The target was a fibronectin type-III domain of human usherin: VWVTPRHIIINSTTVELYWSLPEKPNGLVSQYQLSRNGNLLFLGGSEEQNFTDKNLEPNSRYTYKLEVKTGGGSSASDDYIVQTPMS

The starting antibody Fv, numbered sequentially along each chain, was: VH: EVQLVESGGGLVQPGGSLRLSCAASGFKLSNYVMSWVRQAPGKGLEWVSLIYTNGAANYADSVKGRFIISRDNSKNTLYLQMNSLRAEDTAVYYCARISYYVDMDVWGQGTTVTVSS VL: DIQLTQSPSFLSASVGDRVTITCRASQGTSYNLAWYQQKPGKAPKLLIYGASKLQSGVPSRFSGSGSGTEFKLTISSLQPEDFATYYCQQDDYKGRFTFGQGTRLEIK

Backbone model:
Amino acid sequence: VWVTPRHIIINSTTVELYWSLPEKPNGLVSQYQLSRNGNLLFLGGSEEQNFTDKNLEPNSRYTYKLEVKTGGGSSASDDYIVQTPMS
Amino acid sequence: EVQLVESGGGLVQPGGSLRLSCAASGFKLSNYVMSWVRQAPGKGLEWVSLIYTNGAANYADSVKGRFIISRDNSKNTLYLQMNSLRAEDTAVYYCARISYYVDMDVWGQGTTVTVSS
Amino acid sequence: DIQLTQSPSFLSASVGDRVTITCRASQGTSYNLAWYQQKPGKAPKLLIYGASKLQSGVPSRFSGSGSGTEFKLTISSLQPEDFATYYCQQDDYKGRFTFGQGTRLEIK
Repeated sequence: VWVTPRHIIINSTTVELYWSLPEKPNGLVSQYQLSRNGNLLFLGGSEEQNFTDKNLEPNSRYTYKLEVKTGGGSSASDDYIVQTPMS
Repeated sequence: EVQLVESGGGLVQPGGSLRLSCAASGFKLSNYVMSWVRQAPGKGLEWVSLIYTNGAANYADSVKGRFIISRDNSKNTLYLQMNSLRAEDTAVYYCARISYYVDMDVWGQGTTVTVSS
Repeated sequence: DIQLTQSPSFLSASVGDRVTITCRASQGTSYNLAWYQQKPGKAPKLLIYGASKLQSGVPSRFSGSGSGTEFKLTISSLQPEDFATYYCQQDDYKGRFTFGQGTRLEIK
């Protein structure tokens, strides 16, 4: 029902978040909602599977969460922590 | 205190250009999805554009290709570059901060744009 | 394209009345429906978020309900300061936003 995002470190201030389609959705996916540290980051349609997060601080921890919305309800991932490297 | 203050409105001829600014205080603009919303005289609210924290943007069909939303995080300021202006772009323009719940929890006071010959 | 249709478009009521404004979405998309109040010459003010959650500083006489394609804003005991236009708002599947056309509330 819910999908844990993954990441790729691009550089010390930039991280790509990506995710796969849910294996057993409670209906067709209508939207993905990505947040960082409790703030809205991105609203993607059903085809969107990534978002490049920029303007981060080097050597810092960020908490991401992905919410999957369907006609049958919504569900959110566990917190997903990313550590940016030193510059 | 969280605040948004728009500026840069004015009178402009059809086909002209204008750049609106929205100065944020009390929060880091770089952490939020930001939006422009407009209201023509005597009319309802119309969403114009948003910008994600990474600089990607979405636009209403009525302004796509003519308006450019941007931000300067070092100045804590949001911008709307309006080109090829038309009479129907006449409105009060508001900037707004978008919350986790996908609502607009902070609004500026608005700046007026009048497009008239 | 998501369209939000409010009903009624205009409402006249007396102080103390219970009023309800309805917002219908052309299709069910997001669960994040918001309600705004706008007084003449002022910026809109958030009242309700997430369909039913009361924004800080908003009087408890305001409430929101609904899900799917139909949502309601209720004012349980109308006050003179509630004269305003009310808008609902929702995002679409593609990160674009839509407002209802507005409901103008006048107090007799």

All structures, and every gain or loss in binding, were computed and were not checked by experiment.

The first variant, heavy-chain N54L, was predicted to be severely damaging. Asn54, in CDR-H2, had rested against the target's Phe51, Thr52 and Lys54 and hydrogen-bonded to the Thr52 backbone. With leucine, no reliable complex emerged, perhaps because its side chain cannot make that bond.

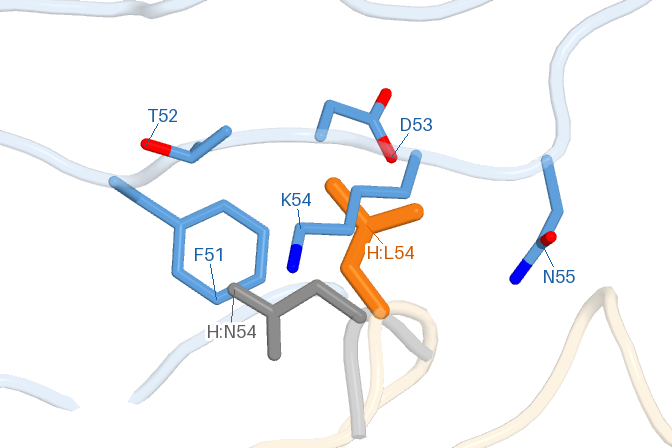
Heavy-chain N54L is overlaid on the earlier pose near target Phe51, Thr52 and Lys54, with the old side chain gray, the new one orange and target residues blue. The close-ups each come from a single predicted structure, whose polar contacts are dashed; a bond that most other predictions lack is treated as absent in the text.

Light-chain G95L was also predicted to be highly damaging. In CDR-L3, glycine had only grazed target Leu43. Leucine packed against it, but light-chain Tyr31 lost its backbone partners, target Thr70 and Gly73. The bulk may have shifted the light chain's fit.

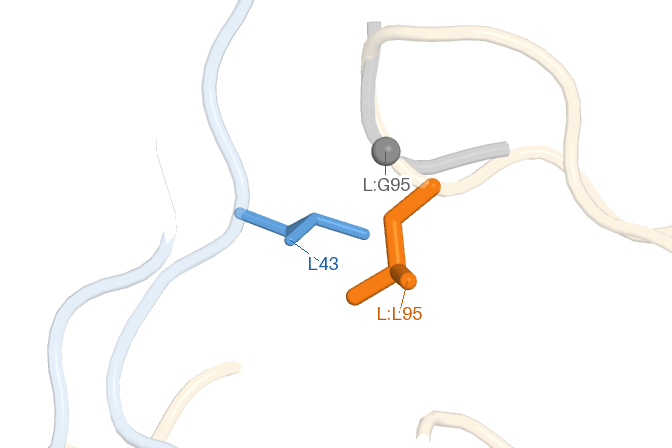
Light-chain G95L is shown beside target Leu43.

Heavy-chain A56Q was predicted to be advantageous. Alanine at this CDR-H2 position had made no lasting contact, whereas the longer glutamine just reached target Phe42 and Phe51. So light a touch hardly explained the gain, but this variant became the current lead, and Gln56 was carried forward.

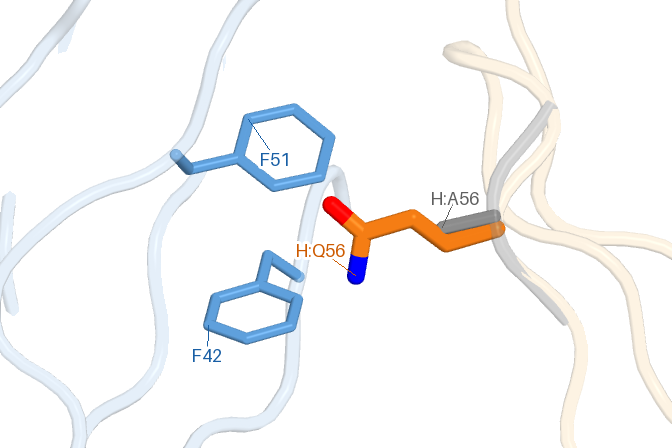
Heavy-chain A56Q is shown with target Phe42 and Phe51.

For heavy-chain N54R, the prediction was severely damaging. Asparagine's bond to the target Thr52 backbone gave way to an uncertain binding mode. Arginine can donate hydrogen bonds, but it was probably too long here, and its charge may have been unwelcome near target Lys54.

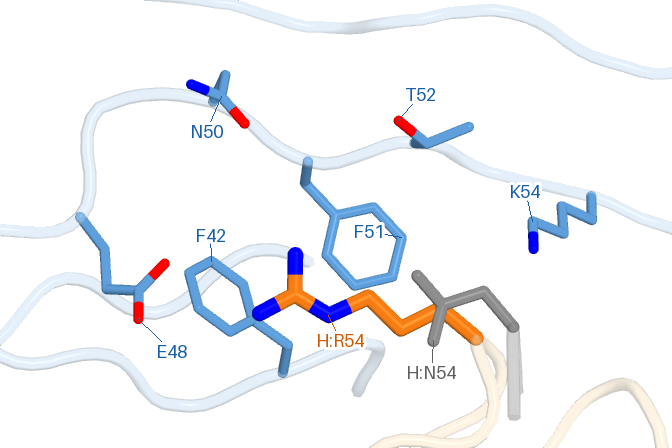
Heavy-chain N54R is shown near target Phe51, Thr52 and Lys54.

Heavy-chain Y52W/N54Q/S99W with light-chain T29V was predicted to be very damaging, and no dependable structure resulted. Heavy-chain Tyr52 had packed against target Phe42 and Phe51 and bonded to the Leu43 backbone. Heavy-chain Ser99 and light-chain Thr29 had only brushed the target. Enlarging both Tyr52 and Asn54 may have crowded CDR-H2, though no single change could be blamed.

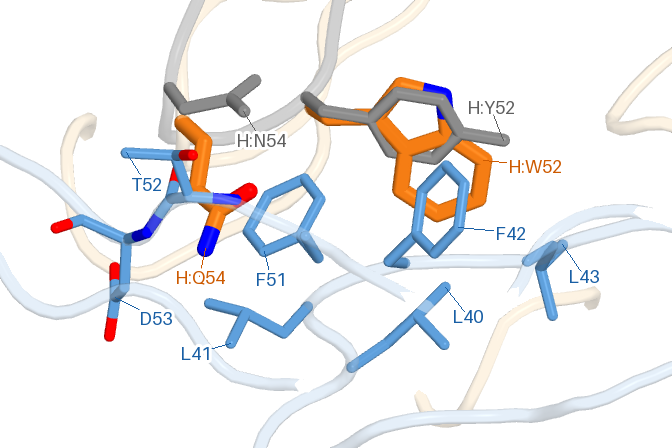
Heavy-chain Y52W/N54Q is overlaid on the earlier pose near target Phe42, Leu43, Phe51 and Thr52.

Combining heavy-chain T53M/N54Y/V102N with light-chain Y93S was predicted to be strongly damaging. Besides replacing Asn54, this altered heavy-chain Thr53 and Val102, which had covered target Leu41 and Leu43, and light-chain Tyr93, which had lain against target Ser30 and Gln31. The model found no convincing arrangement, so the individual effects stayed unknown.

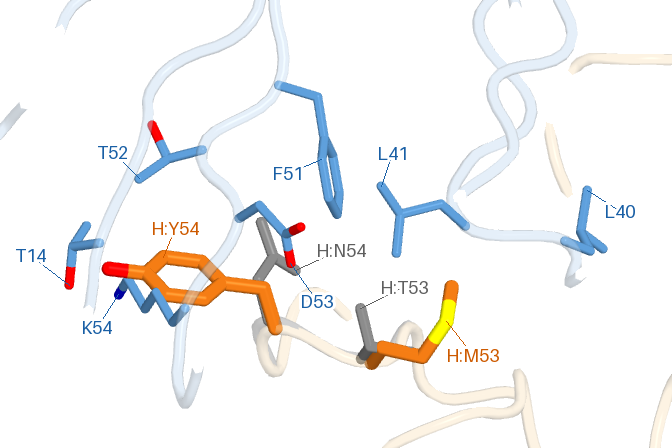
Heavy-chain T53M/N54Y is overlaid on the earlier pose near target Leu41, Phe51 and Thr52.

Heavy-chain S30I was predicted to be tolerated, with essentially no change. In CDR-H1, serine had skimmed target Arg36. Isoleucine leaned on target Asn55 instead, and heavy-chain Val102 picked up target Leu40. These contacts brought no net benefit, and the current lead kept its serine.

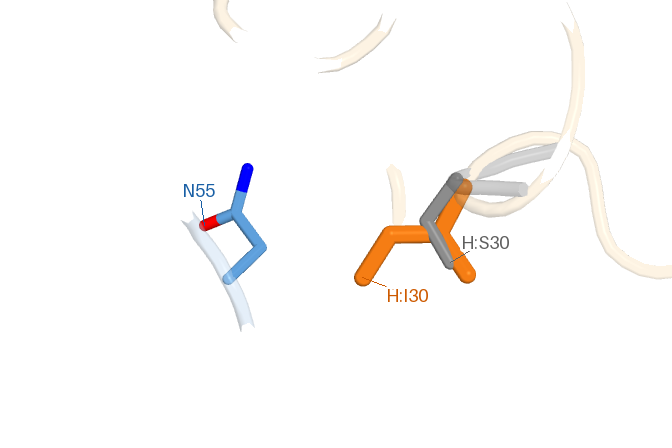
Heavy-chain S30I is shown beside target Asn55.

Next came heavy-chain S30Y/N54R/Y100A with light-chain D92E, predicted to be severely damaging. Heavy-chain Tyr100, in CDR-H3, had packed on target Ser35 and bonded through its backbone to Gln33, while light-chain Asp92 had lacked a stable partner. No trustworthy complex formed, which N54R alone had already been enough to cause.

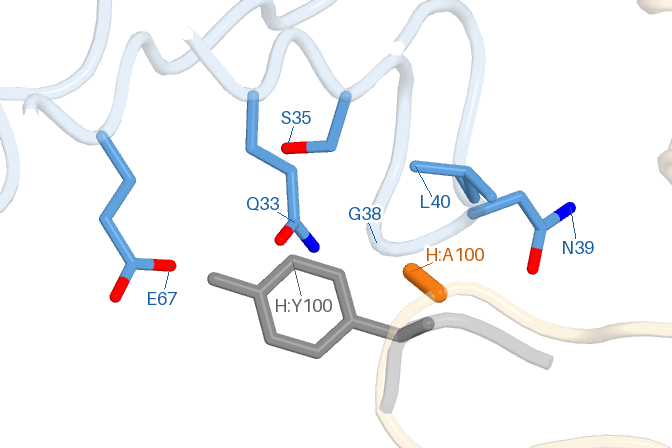
Heavy-chain Y100A is overlaid on the earlier pose near target Gln33, Ser35 and Glu67.

Heavy-chain Y52L/I98Q/Y100H plus light-chain Y93R was predicted to be highly damaging. Three contacting tyrosines were replaced, and heavy-chain Ile98, just within reach of target Leu40, became polar. The binding mode was unresolved, plausibly because so much packing surface changed at once.

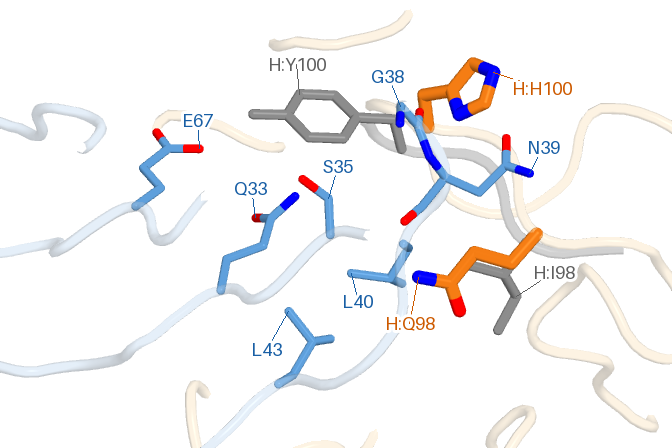
Heavy-chain I98Q/Y100H is overlaid on the earlier pose near target Gln33, Ser35 and Leu40.

The heavy-chain variant Y32F/Y52F/I98R/Y100R was predicted to be very damaging, again without a credible complex. The phenylalanines kept the rings that had met target Asn39, Phe42 and Phe51, but lacked the hydroxyls, including the likely partner of the target Leu43 backbone. Placing charge near hydrophobic Leu40 may also have hurt.

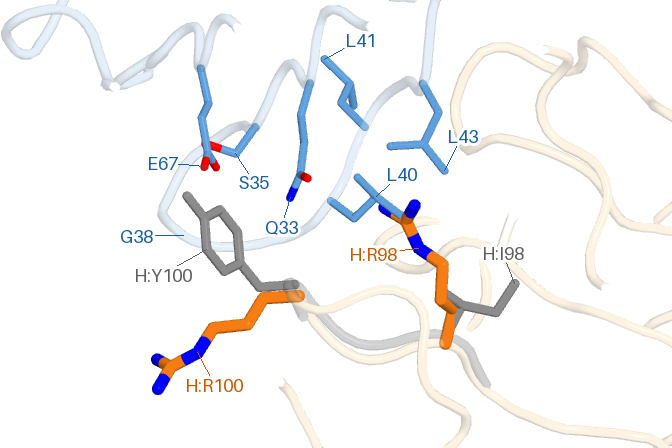
Heavy-chain I98R/Y100R is overlaid on the earlier pose near target Ser35, Leu40 and Glu67.

Light-chain T29R was predicted to be tolerated, with no gain, and was not kept. Threonine and arginine alike made only glancing contact with target Ser30, suggesting that this CDR-L1 position lay at the rim.

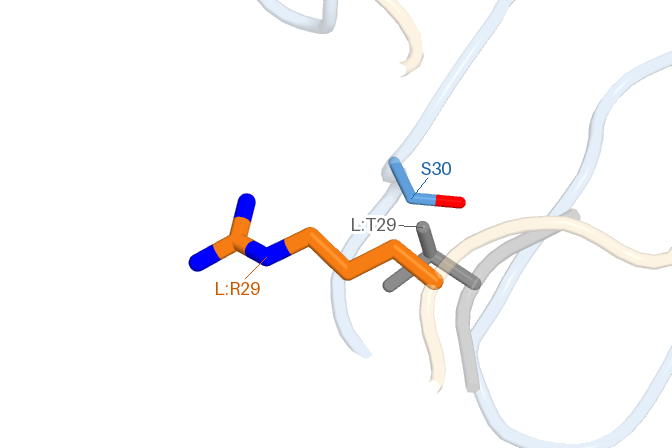
Light-chain T29R is shown beside target Ser30.

On its own, heavy-chain N54Y was predicted to be strongly damaging. The ring packed against target Phe42 and Phe51, but the Thr52 backbone bond disappeared. So did the heavy-chain contacts from Asn31 to target Arg36, Val33 to Leu41, and Tyr52 to the Leu43 backbone. Aromatic packing apparently could not replace a compact polar anchor.

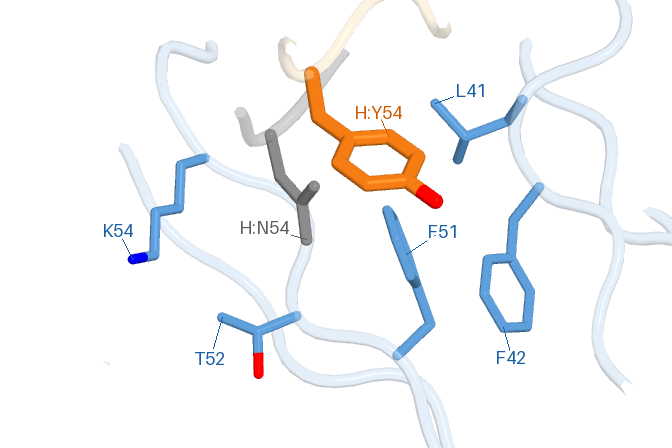
Heavy-chain N54Y is shown with target Phe42, Phe51 and Thr52.

Heavy-chain V33L/V102A together with light-chain N32T/Y93D was predicted to be severely damaging. In the heavy chain, Leu33 still covered target Leu40 and Leu41, but Ala102 scarcely reached Leu43. In the light chain, Thr32 lost faint contacts with target Gln33 and Lys69, Asp93 traded packing on Ser30 and Gln31 for a backbone bond to Gly45, and Asp91 gained Leu43. Thinner hydrophobic cover at heavy-chain 102 was one possible cause.

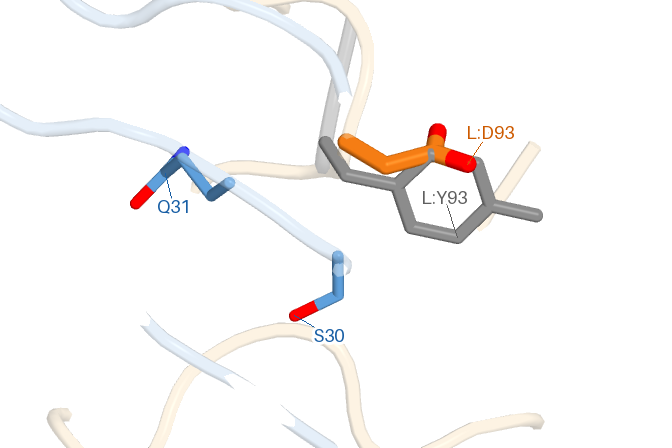
Light-chain Y93D is shown with target Ser30 and Gln31.

Light-chain Y93F was predicted to be tolerated, ranking level with the current lead, which stayed unchanged. Phenylalanine packed on target Ser30 and Gln31 as tyrosine had, and heavy-chain Tyr100 added contact with target Gly38. The hydroxyl at 93 seemed dispensable.

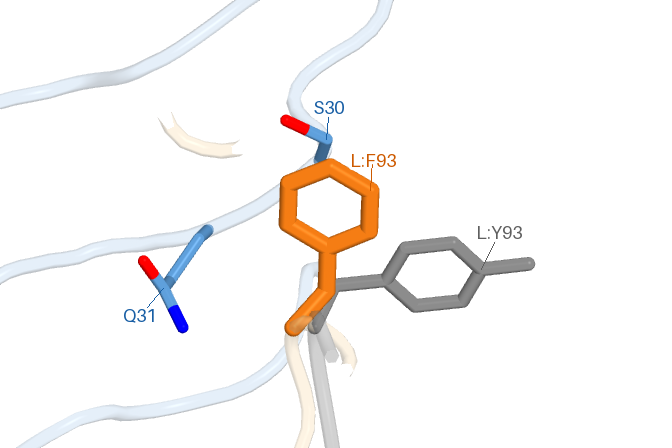
Light-chain Y93F is shown with target Ser30 and Gln31.

Heavy-chain V102L with light-chain D91E/Y93G/G95A was predicted to be advantageous. Heavy-chain Leu102 spanned target Leu40 and Leu43, where valine had covered only Leu43. Light-chain Glu91 kept the hydrogen bond to target Gln31 and also packed on Leu43, as did Ala95, while Gly93 gave up ring packing and bonded to Gln31 through its backbone.

Heavy-chain Tyr100 gained packing on target Gln33, although light-chain Tyr31 again lost Gly73. Snugger enclosure of Leu43 was a plausible reason for the gain, but the credit belonged to the set. All four changes entered the current lead.

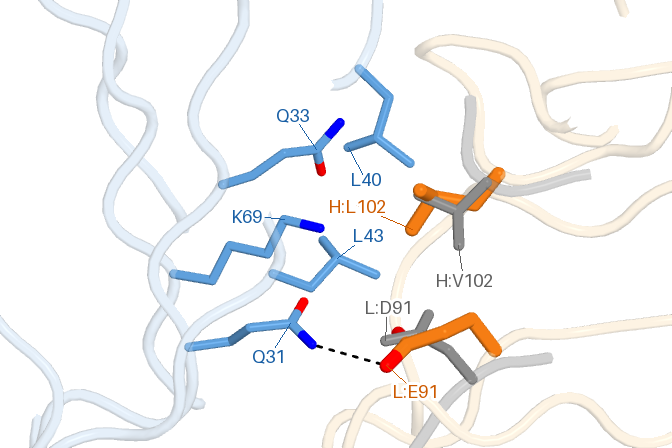
Heavy-chain V102L and light-chain D91E are shown with target Gln31, Leu40 and Leu43.

The prediction for light-chain E91S was severely damaging. Glutamate had both bonded to target Gln31 and packed on Leu43, whereas serine barely reached Gln31. Light-chain Gly93 lost its Gln31 bond too, and new contacts from light-chain Asp92 to Gln31 and Phe97 to Leu43 did not compensate. The position seemed to need a hydrogen-bond acceptor with more reach than serine.

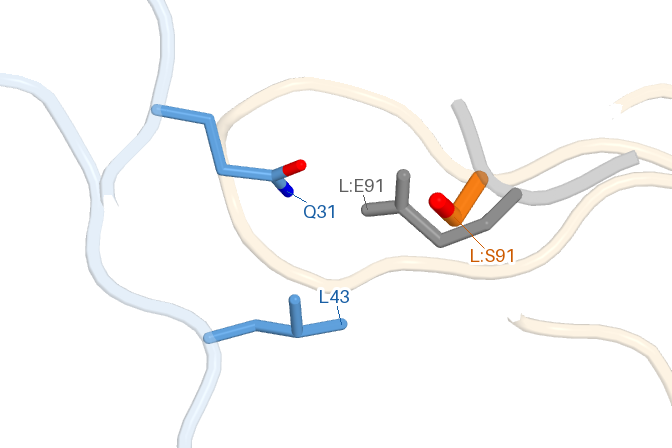
Light-chain E91S is shown with target Gln31 and Leu43.

Light-chain A95S was predicted to be damaging. Serine exchanged alanine's packing on target Leu43 for a hydrogen bond to its backbone, and heavy-chain Tyr52 lost contact with target Phe51. Taken with the earlier leucine result, this suggested a space suited to something small and nonpolar, so Ala95 stayed.

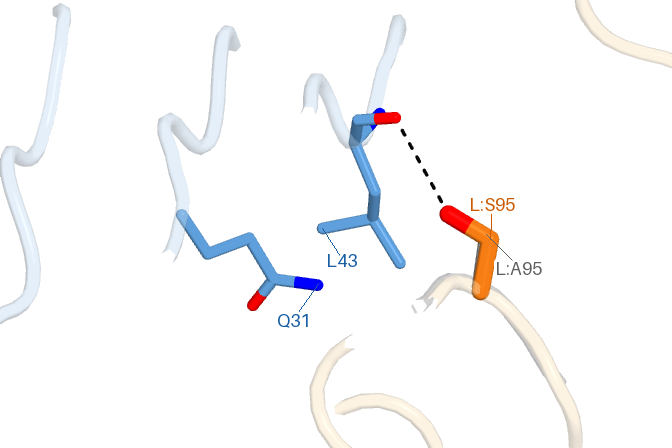
Light-chain A95S is shown with target Gln31 and Leu43.

The best design overall carried heavy-chain A56Q/V102L and light-chain D91E/Y93G/G95A. It was predicted to bind far better than the start, with a confidently modelled interface.

Its sequence was: VH: EVQLVESGGGLVQPGGSLRLSCAASGFKLSNYVMSWVRQAPGKGLEWVSLIYTNGQANYADSVKGRFIISRDNSKNTLYLQMNSLRAEDTAVYYCARISYYLDMDVWGQGTTVTVSS VL: DIQLTQSPSFLSASVGDRVTITCRASQGTSYNLAWYQQKPGKAPKLLIYGASKLQSGVPSRFSGSGSGTEFKLTISSLQPEDFATYYCQQEDGKARFTFGQGTRLEIK

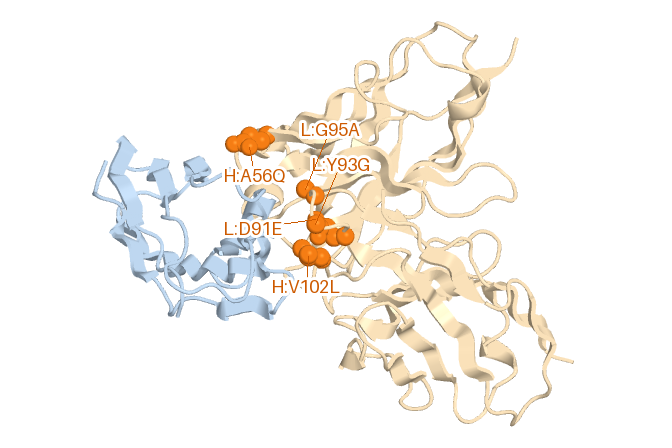
The whole final complex is shown with the target pale blue, the binder pale orange and the side chains that differ from the start as orange spheres.

The predictions favored a binder that covered the target's hydrophobic strand from Leu40 to Leu43, along with Phe51, and secured that patch with hydrogen bonds. In the heavy chain, Val33, Thr53, Ile98 and Leu102 supplied the packing on the leucines. Tyr52 laid a ring against both phenylalanines and bonded to the Leu43 backbone, with glutamine preferred to alanine nearby at 56. The clearest preference was for the short amide of Asn54, bonded to the target Thr52 backbone.

In the light chain, the predictions favored Glu91 reaching both Gln31 and Leu43, a small nonpolar residue at 95, and, within that combination, a Gly93 backbone bond to Gln31. Around this core, heavy-chain Tyr100 met target Gln33, Ser35 and Glu67, Asn31 bonded to Arg36, Tyr32 packed on Asn39, and Lys28 formed a salt bridge with Glu57, though none of these was tested alone.

The models argued against leucine, arginine or tyrosine at heavy-chain 54, against shortening light-chain 91 to serine, and against bulk or a hydroxyl at light-chain 95. A new contact was of little use when established ones were lost in making it.